# Mutating a helical minibinder against an MmcQ-like protein

A loop phenylalanine offered its aromatic ring at the binding site of the target, a bacterial MmcQ-like protein, on a surface otherwise rich in lysine and histidine.

Target sequence: MLQQEIEDYLDLFPEAESGYPFGPEARVYKVLGKMFALLAIHRGELSMTVKGTPADNELLVSQFKGIIPGYHMNKQHWVTVSLESDVNDGMIRDLAAQSYKLVVSTLPKAQQKRLQLLGA

Starting minibinder, 78 residues: SQERLEELDDRLSDLVVRQQKKEGISDDKLDDFYAEVLEAAEKGVEAARKVSAKYFPNASDEVLEEQARLIREMREEQ

The two are predicted to dock like this:
């Protein structure tokens, strides 16, 4: 998956904002102050770090060469996904969407409802 | 090197998870910690140490110093 393609996709999530809080090597995507995705070069490949459940993440790491426990994050809840390896584009998009949903579920209920109205 | 960075990241993760369990810090707060501490580290290791103390108020000075040292080494390796 190309860098512009994943950036365009991440920009479409309701209230998604991005910046470079760690410097130019990592682009961080947040929803209402909570990180849901990080784009950076890892092991020489464009990679996306996203949140998942520990059970799902354990399976993903075991099944895909291009998925490892989250770099710079809680390794039980985050994975780092190479966009240049064995993970197809549809799955990359699904993992980003699942991360956004999980992060939104941690927000106050009023904010969750607002985001549902914007993205439902 | 990439291998050194991954080693340092694993060591930081182990230290952070051990402290999380000791203090009963939720996974949501741990996510906030990682986002905030990495941003603070751009300002310097002392800023990162203050974030660690904020999220782990019961951490010993030794734990806070080791977290800060690992973050500094990771920045130097990049």
């Amino acid at each position: 998956m190309l860098q512009q393609e994943i950036e365009d996709y991440l920009d479409l999530f309701p209230e998604a904002e991005s910046g470079y809080p760690f410097g130019p090597e990592a682009r961080v995507y947040k929803v209402l102050g909570k990180m849901f995705a990080l784009l950076a070069i890892h092991r020489g490949e464009l990679s996306m770090t996203v949140k998942g459940t520990p059970a799902d993440n354990e399976l993903l790491v075991s099944q895909f060469k291009g998925i490892i426990p989250g770099y710079h994050m809680n390794k039980q809840h985050w994975v780092t996904v190479s966009l240049e390896s064995d993970v197809n584009d549809g799955m990359i998009r699904d993992l980003a969407a699942q991360s956004y949903k999980l992060v939104v579920s941690t927000l106050p209920k009023a904010q969750q409802k607002r985001l549902q109205l914007l993205g439902a | 090197s990439q291998e050194r960075l991954e080693e340092l990241d694993d060591r930081l993760s182990d230290l952070v998870v051990r402290q999380q369990k000791k203090e009963g810090i939720s996974d949501d707060k741990l996510d906030d910690f990682y986002a905030e501490v990495l941003e603070a580290a751009e300002k310097g290791v002392e800023a990162a140490r203050k974030v660690s103390a904020k999220y782990f108020p019961n951490a010993s000075d030794e734990v806070l110093e080791e977290q800060a040292r690992l973050i500094r080494e990771m920045r130097e390796e990049q």

All structures were computed, and every effect on binding was judged from a prediction model's assessment of the interface rather than measured. Each candidate was made from the template, the best design so far. In each contact below, the binder's residue comes first and its target partners follow.

## E6S, D27E and E39D

Binder Glu6 hydrogen-bonded to target His42 and formed a salt bridge with Arg43. Asp27 hydrogen-bonded to Asn74 and His77, while Glu39 rested against Pro21 and Phe22. With all three mutated, predicted affinity fell. Ser6 only grazed Arg43, Glu27 lost the His77 hydrogen bond, and Asp39 lost Phe22. Any of these losses could have mattered.

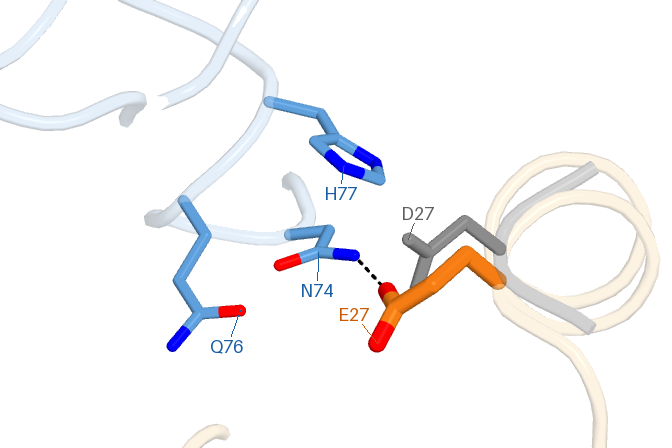
D27E is shown near target Asn74 and His77, with the old side chain gray, the new orange and target residues blue. Here and below, any dashes link polar atoms that lie close in one sampled model; some don't hold up in repeat predictions, and the text doesn't count them.

## D9G, D32V and E39I

Asp9 lay against Tyr71, hydrogen-bonded to the side chain and backbone of His72, and paired with Lys75. Asp32 paired with Lys34, and Glu39 touched Pro21 and Phe22. The candidate was predicted to bind more weakly. It docked differently, with Val32 on Phe22 and only faint contacts from Gly9 and Ile39, perhaps because two salt bridges were gone.

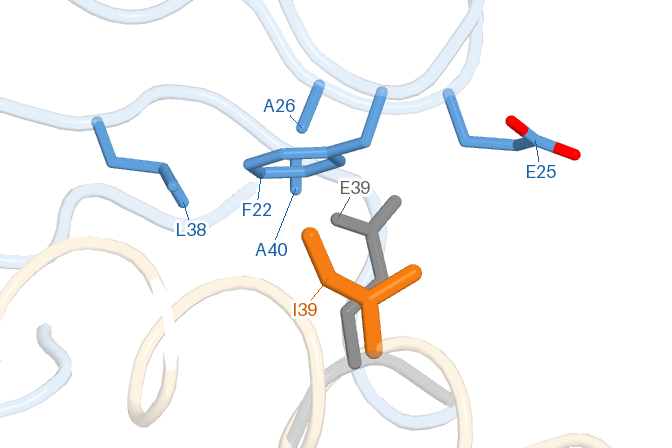
E39I appears near target Phe22 and Leu38, with the old binder overlaid on the new pose.

## D9N

This mutation kept the shape of Asp9 but removed the charge facing Lys75. It was computed to be unfavorable. No reliable binding arrangement emerged, suggesting that an amide could not substitute for the carboxylate.

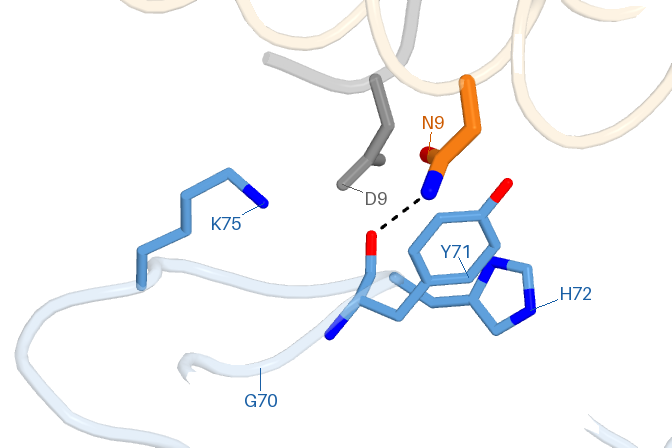
D9N is shown with target Tyr71, His72 and Lys75.

## D9I

Isoleucine replaced the same aspartate, partner to His72 and Lys75. Predicted affinity fell sharply, and the binder could not be placed with confidence. A hydrocarbon side chain presumably forfeited hydrogen bonding as well as charge.

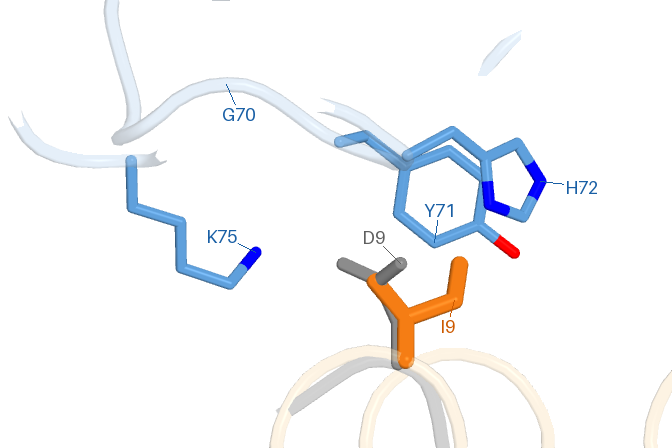
D9I is overlaid on the template's pose beside target His72 and Lys75.

## D31L

Asp31 formed a salt bridge with Lys51 and a hydrogen bond with Trp78. Leucine there was predicted to be damaging. The binder shifted, bringing Leu31 onto Phe22 and Met35 and taking Asp28 away from Lys51 and Thr106. The aspartate had probably helped hold helix 2 in position.

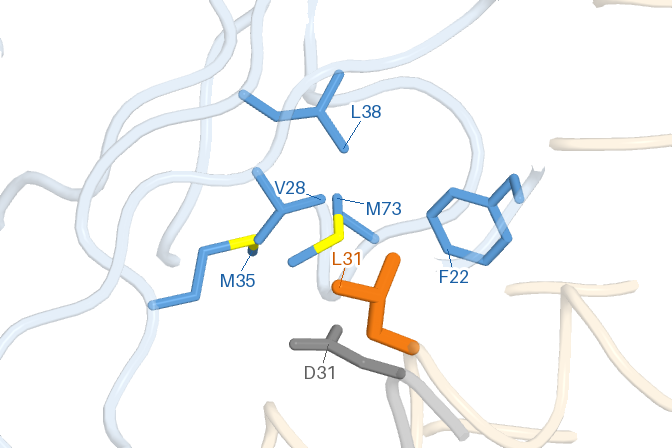
D31L appears near target Phe22 and Met35, with the old binder overlaid on the new pose.

## D32L

Leucine replaced Asp32, which had paired with Lys34. The candidate was predicted to bind more weakly. Its placement was uncertain, plausibly for want of that salt bridge.

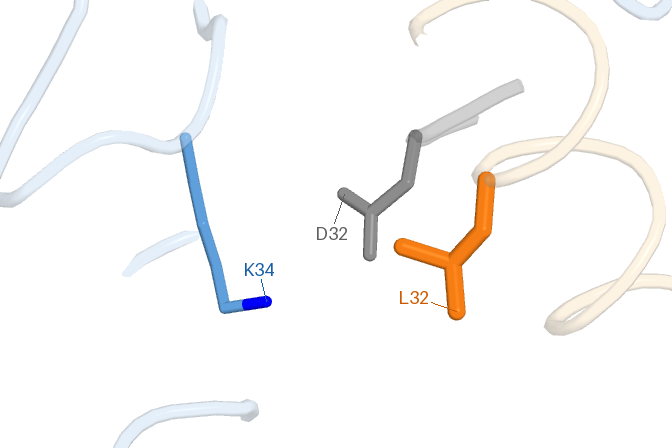
D32L is shown beside target Lys34.

## D9Y, D10E and Y34H

Asp9 and Asp10 both paired with Lys75, and Tyr34 lay along His72, Met73 and Asn74. The combination was computed to be unfavorable. No dependable complex was available to inspect, though the single mutations of Asp9 made its loss a likely contributor.

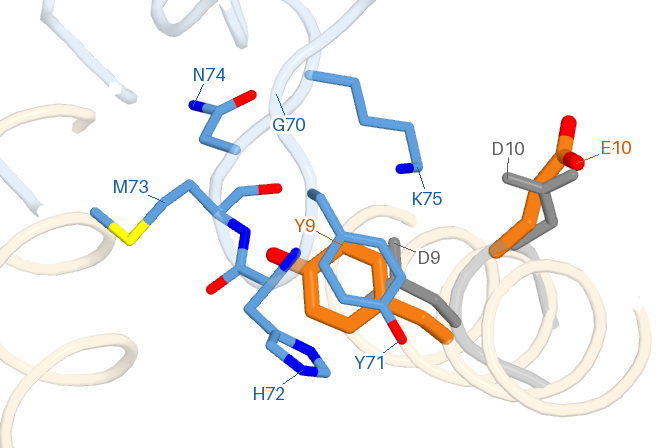
D9Y and D10E are overlaid on the template's pose near target His72 and Lys75.

## S13D, L30F and G44S

Ser13 touched Lys75 and Leu30 touched Asn74, whereas Gly44, in a binder loop, had no steady partner. The mutations were predicted to be tolerated, with little change, and were not kept. Asp13 and Phe30 retained the same partners, Ser44 found none, and binder Asp28 traded Lys51 for Lys34. The added acid formed no salt bridge with Lys75, which may explain the lack of benefit.

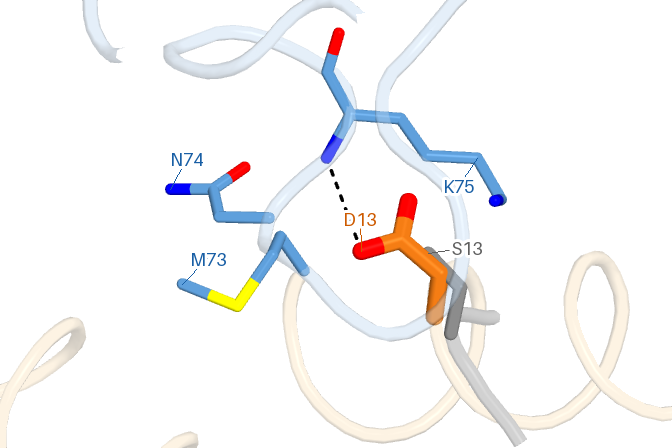
S13D is shown with target Met73, Asn74 and Lys75.

## L5I, S13W and M74L

Binder Leu5 and Met74 brushed Tyr71 and His72, respectively, and Ser13 rested on Lys75. Predicted affinity fell. Ile5 and Leu74 made fuller contact with their partners and Trp13 also reached Asn74, but binder Glu6 lost its His42 hydrogen bond and Asp28 left Thr106. The new packing may have cost more than it supplied.

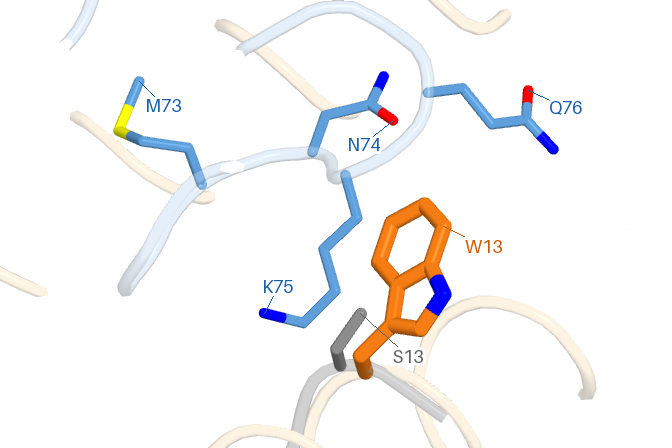
S13W is shown with target Asn74 and Lys75.

## D31E

This mutation lengthened Asp31, partner to Lys51 and Trp78, by one methylene group. It was predicted to be damaging. Glu31 kept the salt bridge but lost Trp78, so the position apparently required the proper reach as well as charge.

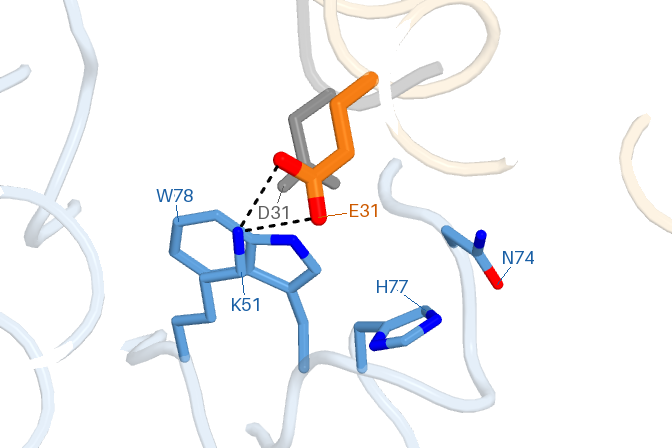
D31E is shown with target Lys51 and Trp78.

## S13V

Valine replaced Ser13, which touched Lys75 from helix 1. The candidate was predicted to bind more weakly. Val13 merely skimmed Met73, and binder Glu39 lost Phe22. A side chain branched so near the backbone may have fitted this helical position poorly.

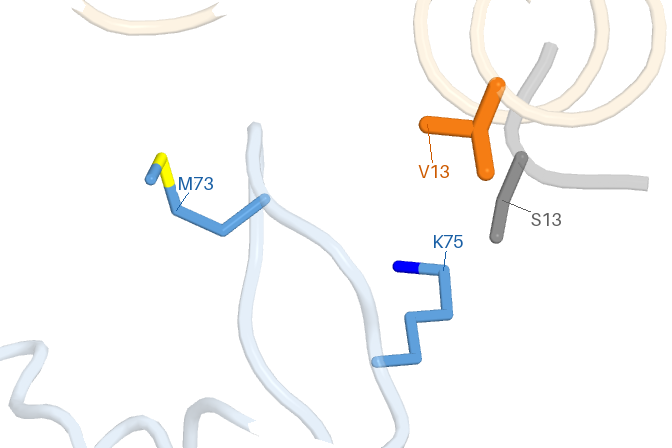
S13V is shown with target Met73 and Lys75.

## E6F

Glu6, bonded to His42 and Arg43, became aromatic. The change was computed to be unfavorable. Phe6 lay against both partners, but packing apparently could not replace a hydrogen bond and a salt bridge.

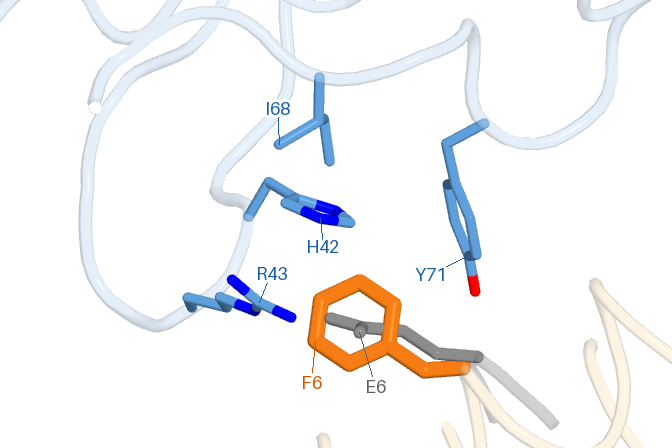
E6F is shown with target His42 and Arg43.

## D9Y, D32R and E39D

Asp9 engaged His72 and Lys75, Asp32 paired with Lys34, and Glu39 touched Pro21 and Phe22. Predicted affinity fell steeply, and no trustworthy docking emerged. Removing two acids that had faced lysines, and making one position positive, probably spoiled the charge match.

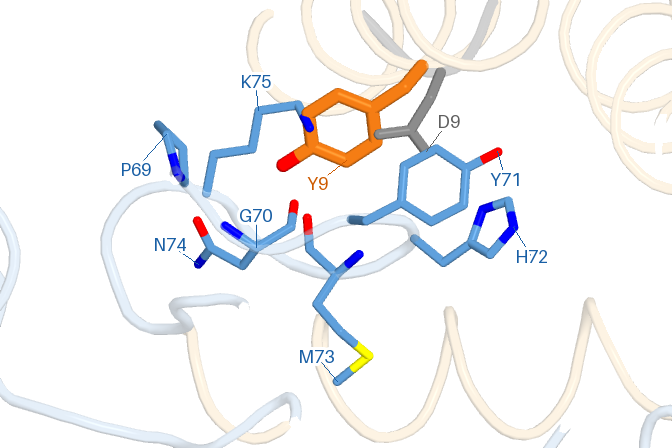
D9Y is overlaid on the template's pose near target Tyr71, His72 and Lys75.

## D27V, Y34L and Q67H

Asp27 hydrogen-bonded to Asn74 and His77, Tyr34 covered His72 through Asn74, and Gln67 in binder helix 4 had no lasting target contact. The candidate was predicted to bind more tightly and became the template. Val27 rested on His77, Leu34 fitted against Met73 and Asn74, and His67 remained without a partner. Compact nonpolar side chains may have suited this target loop, although no single mutation could be credited.

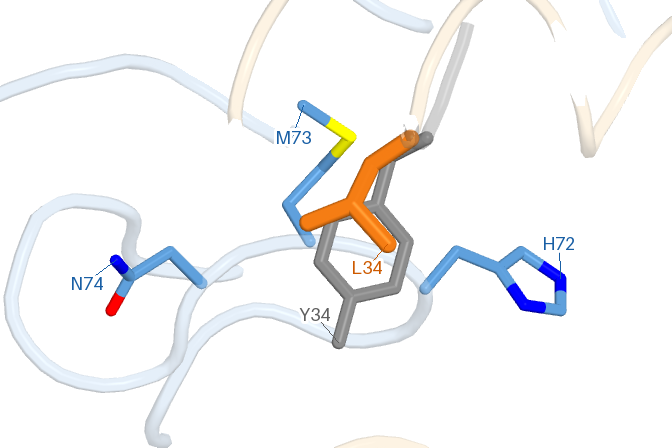
Y34L is shown with target His72, Met73 and Asn74.

## V27Y, L30S and A35E

In the new template, Val27 touched His77, Leu30 touched Asn74, and Ala35 touched target Met35. These mutations were predicted to be severely damaging, and the binder's placement became uncertain. Crowding at 27, lost packing at 30 and a charge facing methionine were all possible causes.

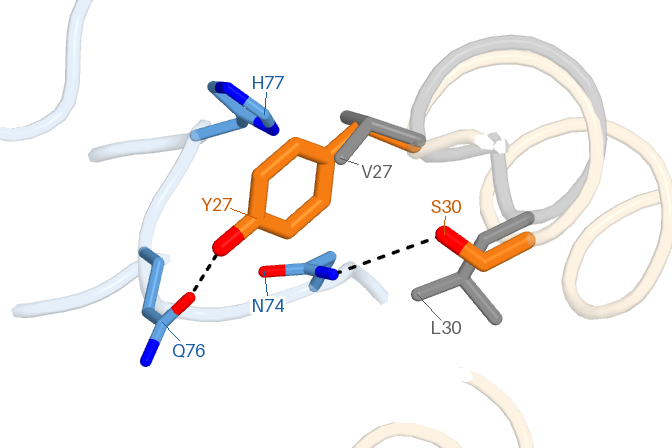
V27Y and L30S are shown with target Asn74 and His77.

## L34G, L38Y and E42D

Leu34 contacted Met73 and Asn74, binder Leu38 contacted Phe22 and His72, and Glu42 leaned on Phe22. The candidate was predicted to bind far more weakly. Tyr38 gained a hydrogen bond to His72 and Asp42 kept Phe22, but Gly34 scarcely reached Met73. Glycine, which removes packing and destabilizes helices, was a plausible but unproven culprit.

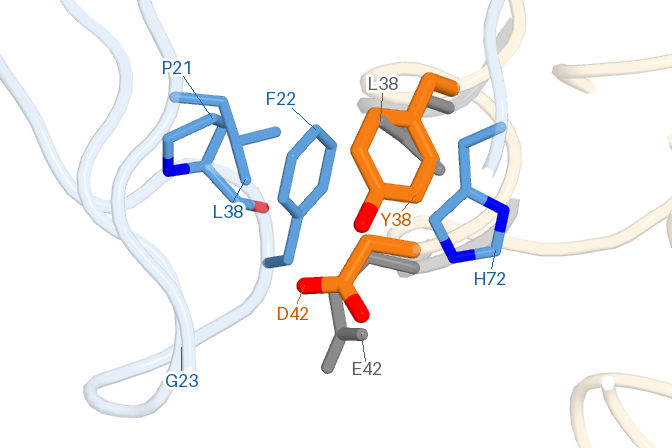
L38Y and E42D are shown with target Phe22, Leu38 and His72.

## A35L

Leucine replaced Ala35, whose methyl group reached only target Met35. The mutation was predicted to be advantageous and joined the template. Leu35 spanned Phe22, Val28 and Met35, probably covering a hydrophobic patch that alanine had left partly bare. Binder Asp28 also switched from Lys51 to Lys34.

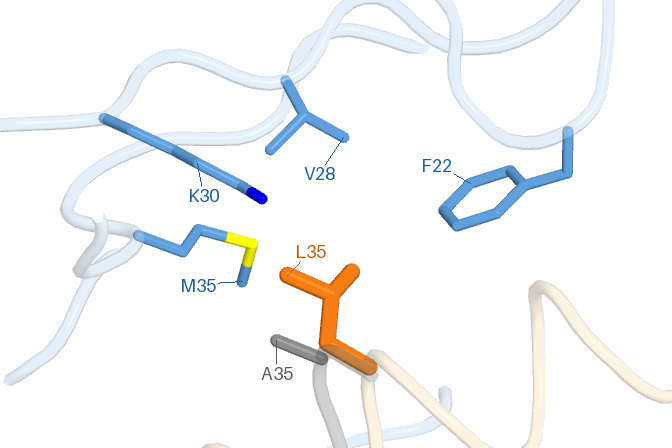
A35L is shown with target Phe22, Val28 and Met35.

## E6R

This mutation reversed the charge of Glu6, still partnered with His42 and Arg43. Predicted affinity fell. Arg6 sat close to Arg43, where like charges presumably repelled, and binder Asp9 lost a hydrogen bond to His72.

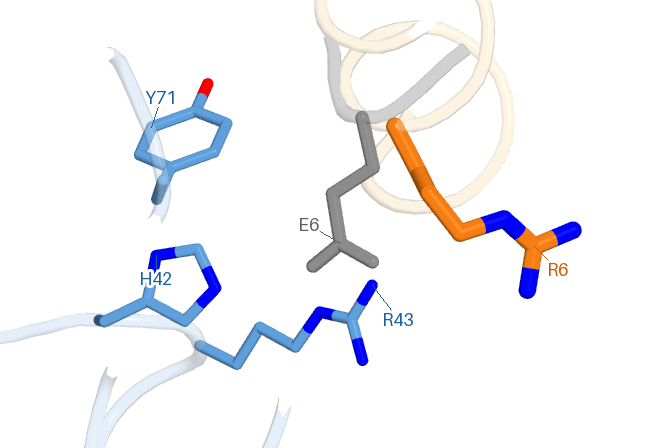
E6R is shown with target His42 and Arg43.

## D27V, Y34L, A35L and Q67H together

The best design carried these four mutations. It had a confidently modelled interface and was predicted to bind far more tightly than the starting design.

Final sequence: SQERLEELDDRLSDLVVRQQKKEGISVDKLDDFLLEVLEAAEKGVEAARKVSAKYFPNASDEVLEEHARLIREMREEQ

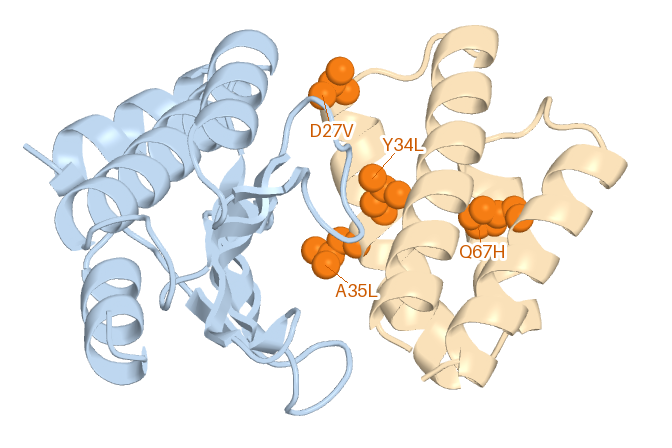
The final complex is shown with the target pale blue, the binder pale orange and the mutated side chains as orange spheres.

The predictions favored a binder that met this target's basic residues with precisely placed acids: Glu6 at His42 and Arg43, Asp9 at His72 and Lys75, Asp31 at Lys51 and Trp78, and Asp32 at Lys34. Every single mutation tried at these positions lowered predicted affinity.

They also favored aliphatic side chains along helix 2. The clearest case was Leu35 against Phe22, Val28 and Met35. Val27 on His77 and Leu34 on Met73 and Asn74 were supported only as part of a group, while binder Leu30 and Leu38 continued the packing surface.

The predictions argued against neutralizing or reversing the key acids, lengthening Asp31, or placing valine at 13. Combined mutations also cast doubt on glycine at 34 and a charge at 35. Added hydrophobic bulk was computed to help where it faced a nonpolar patch, and to hurt where it displaced a salt bridge.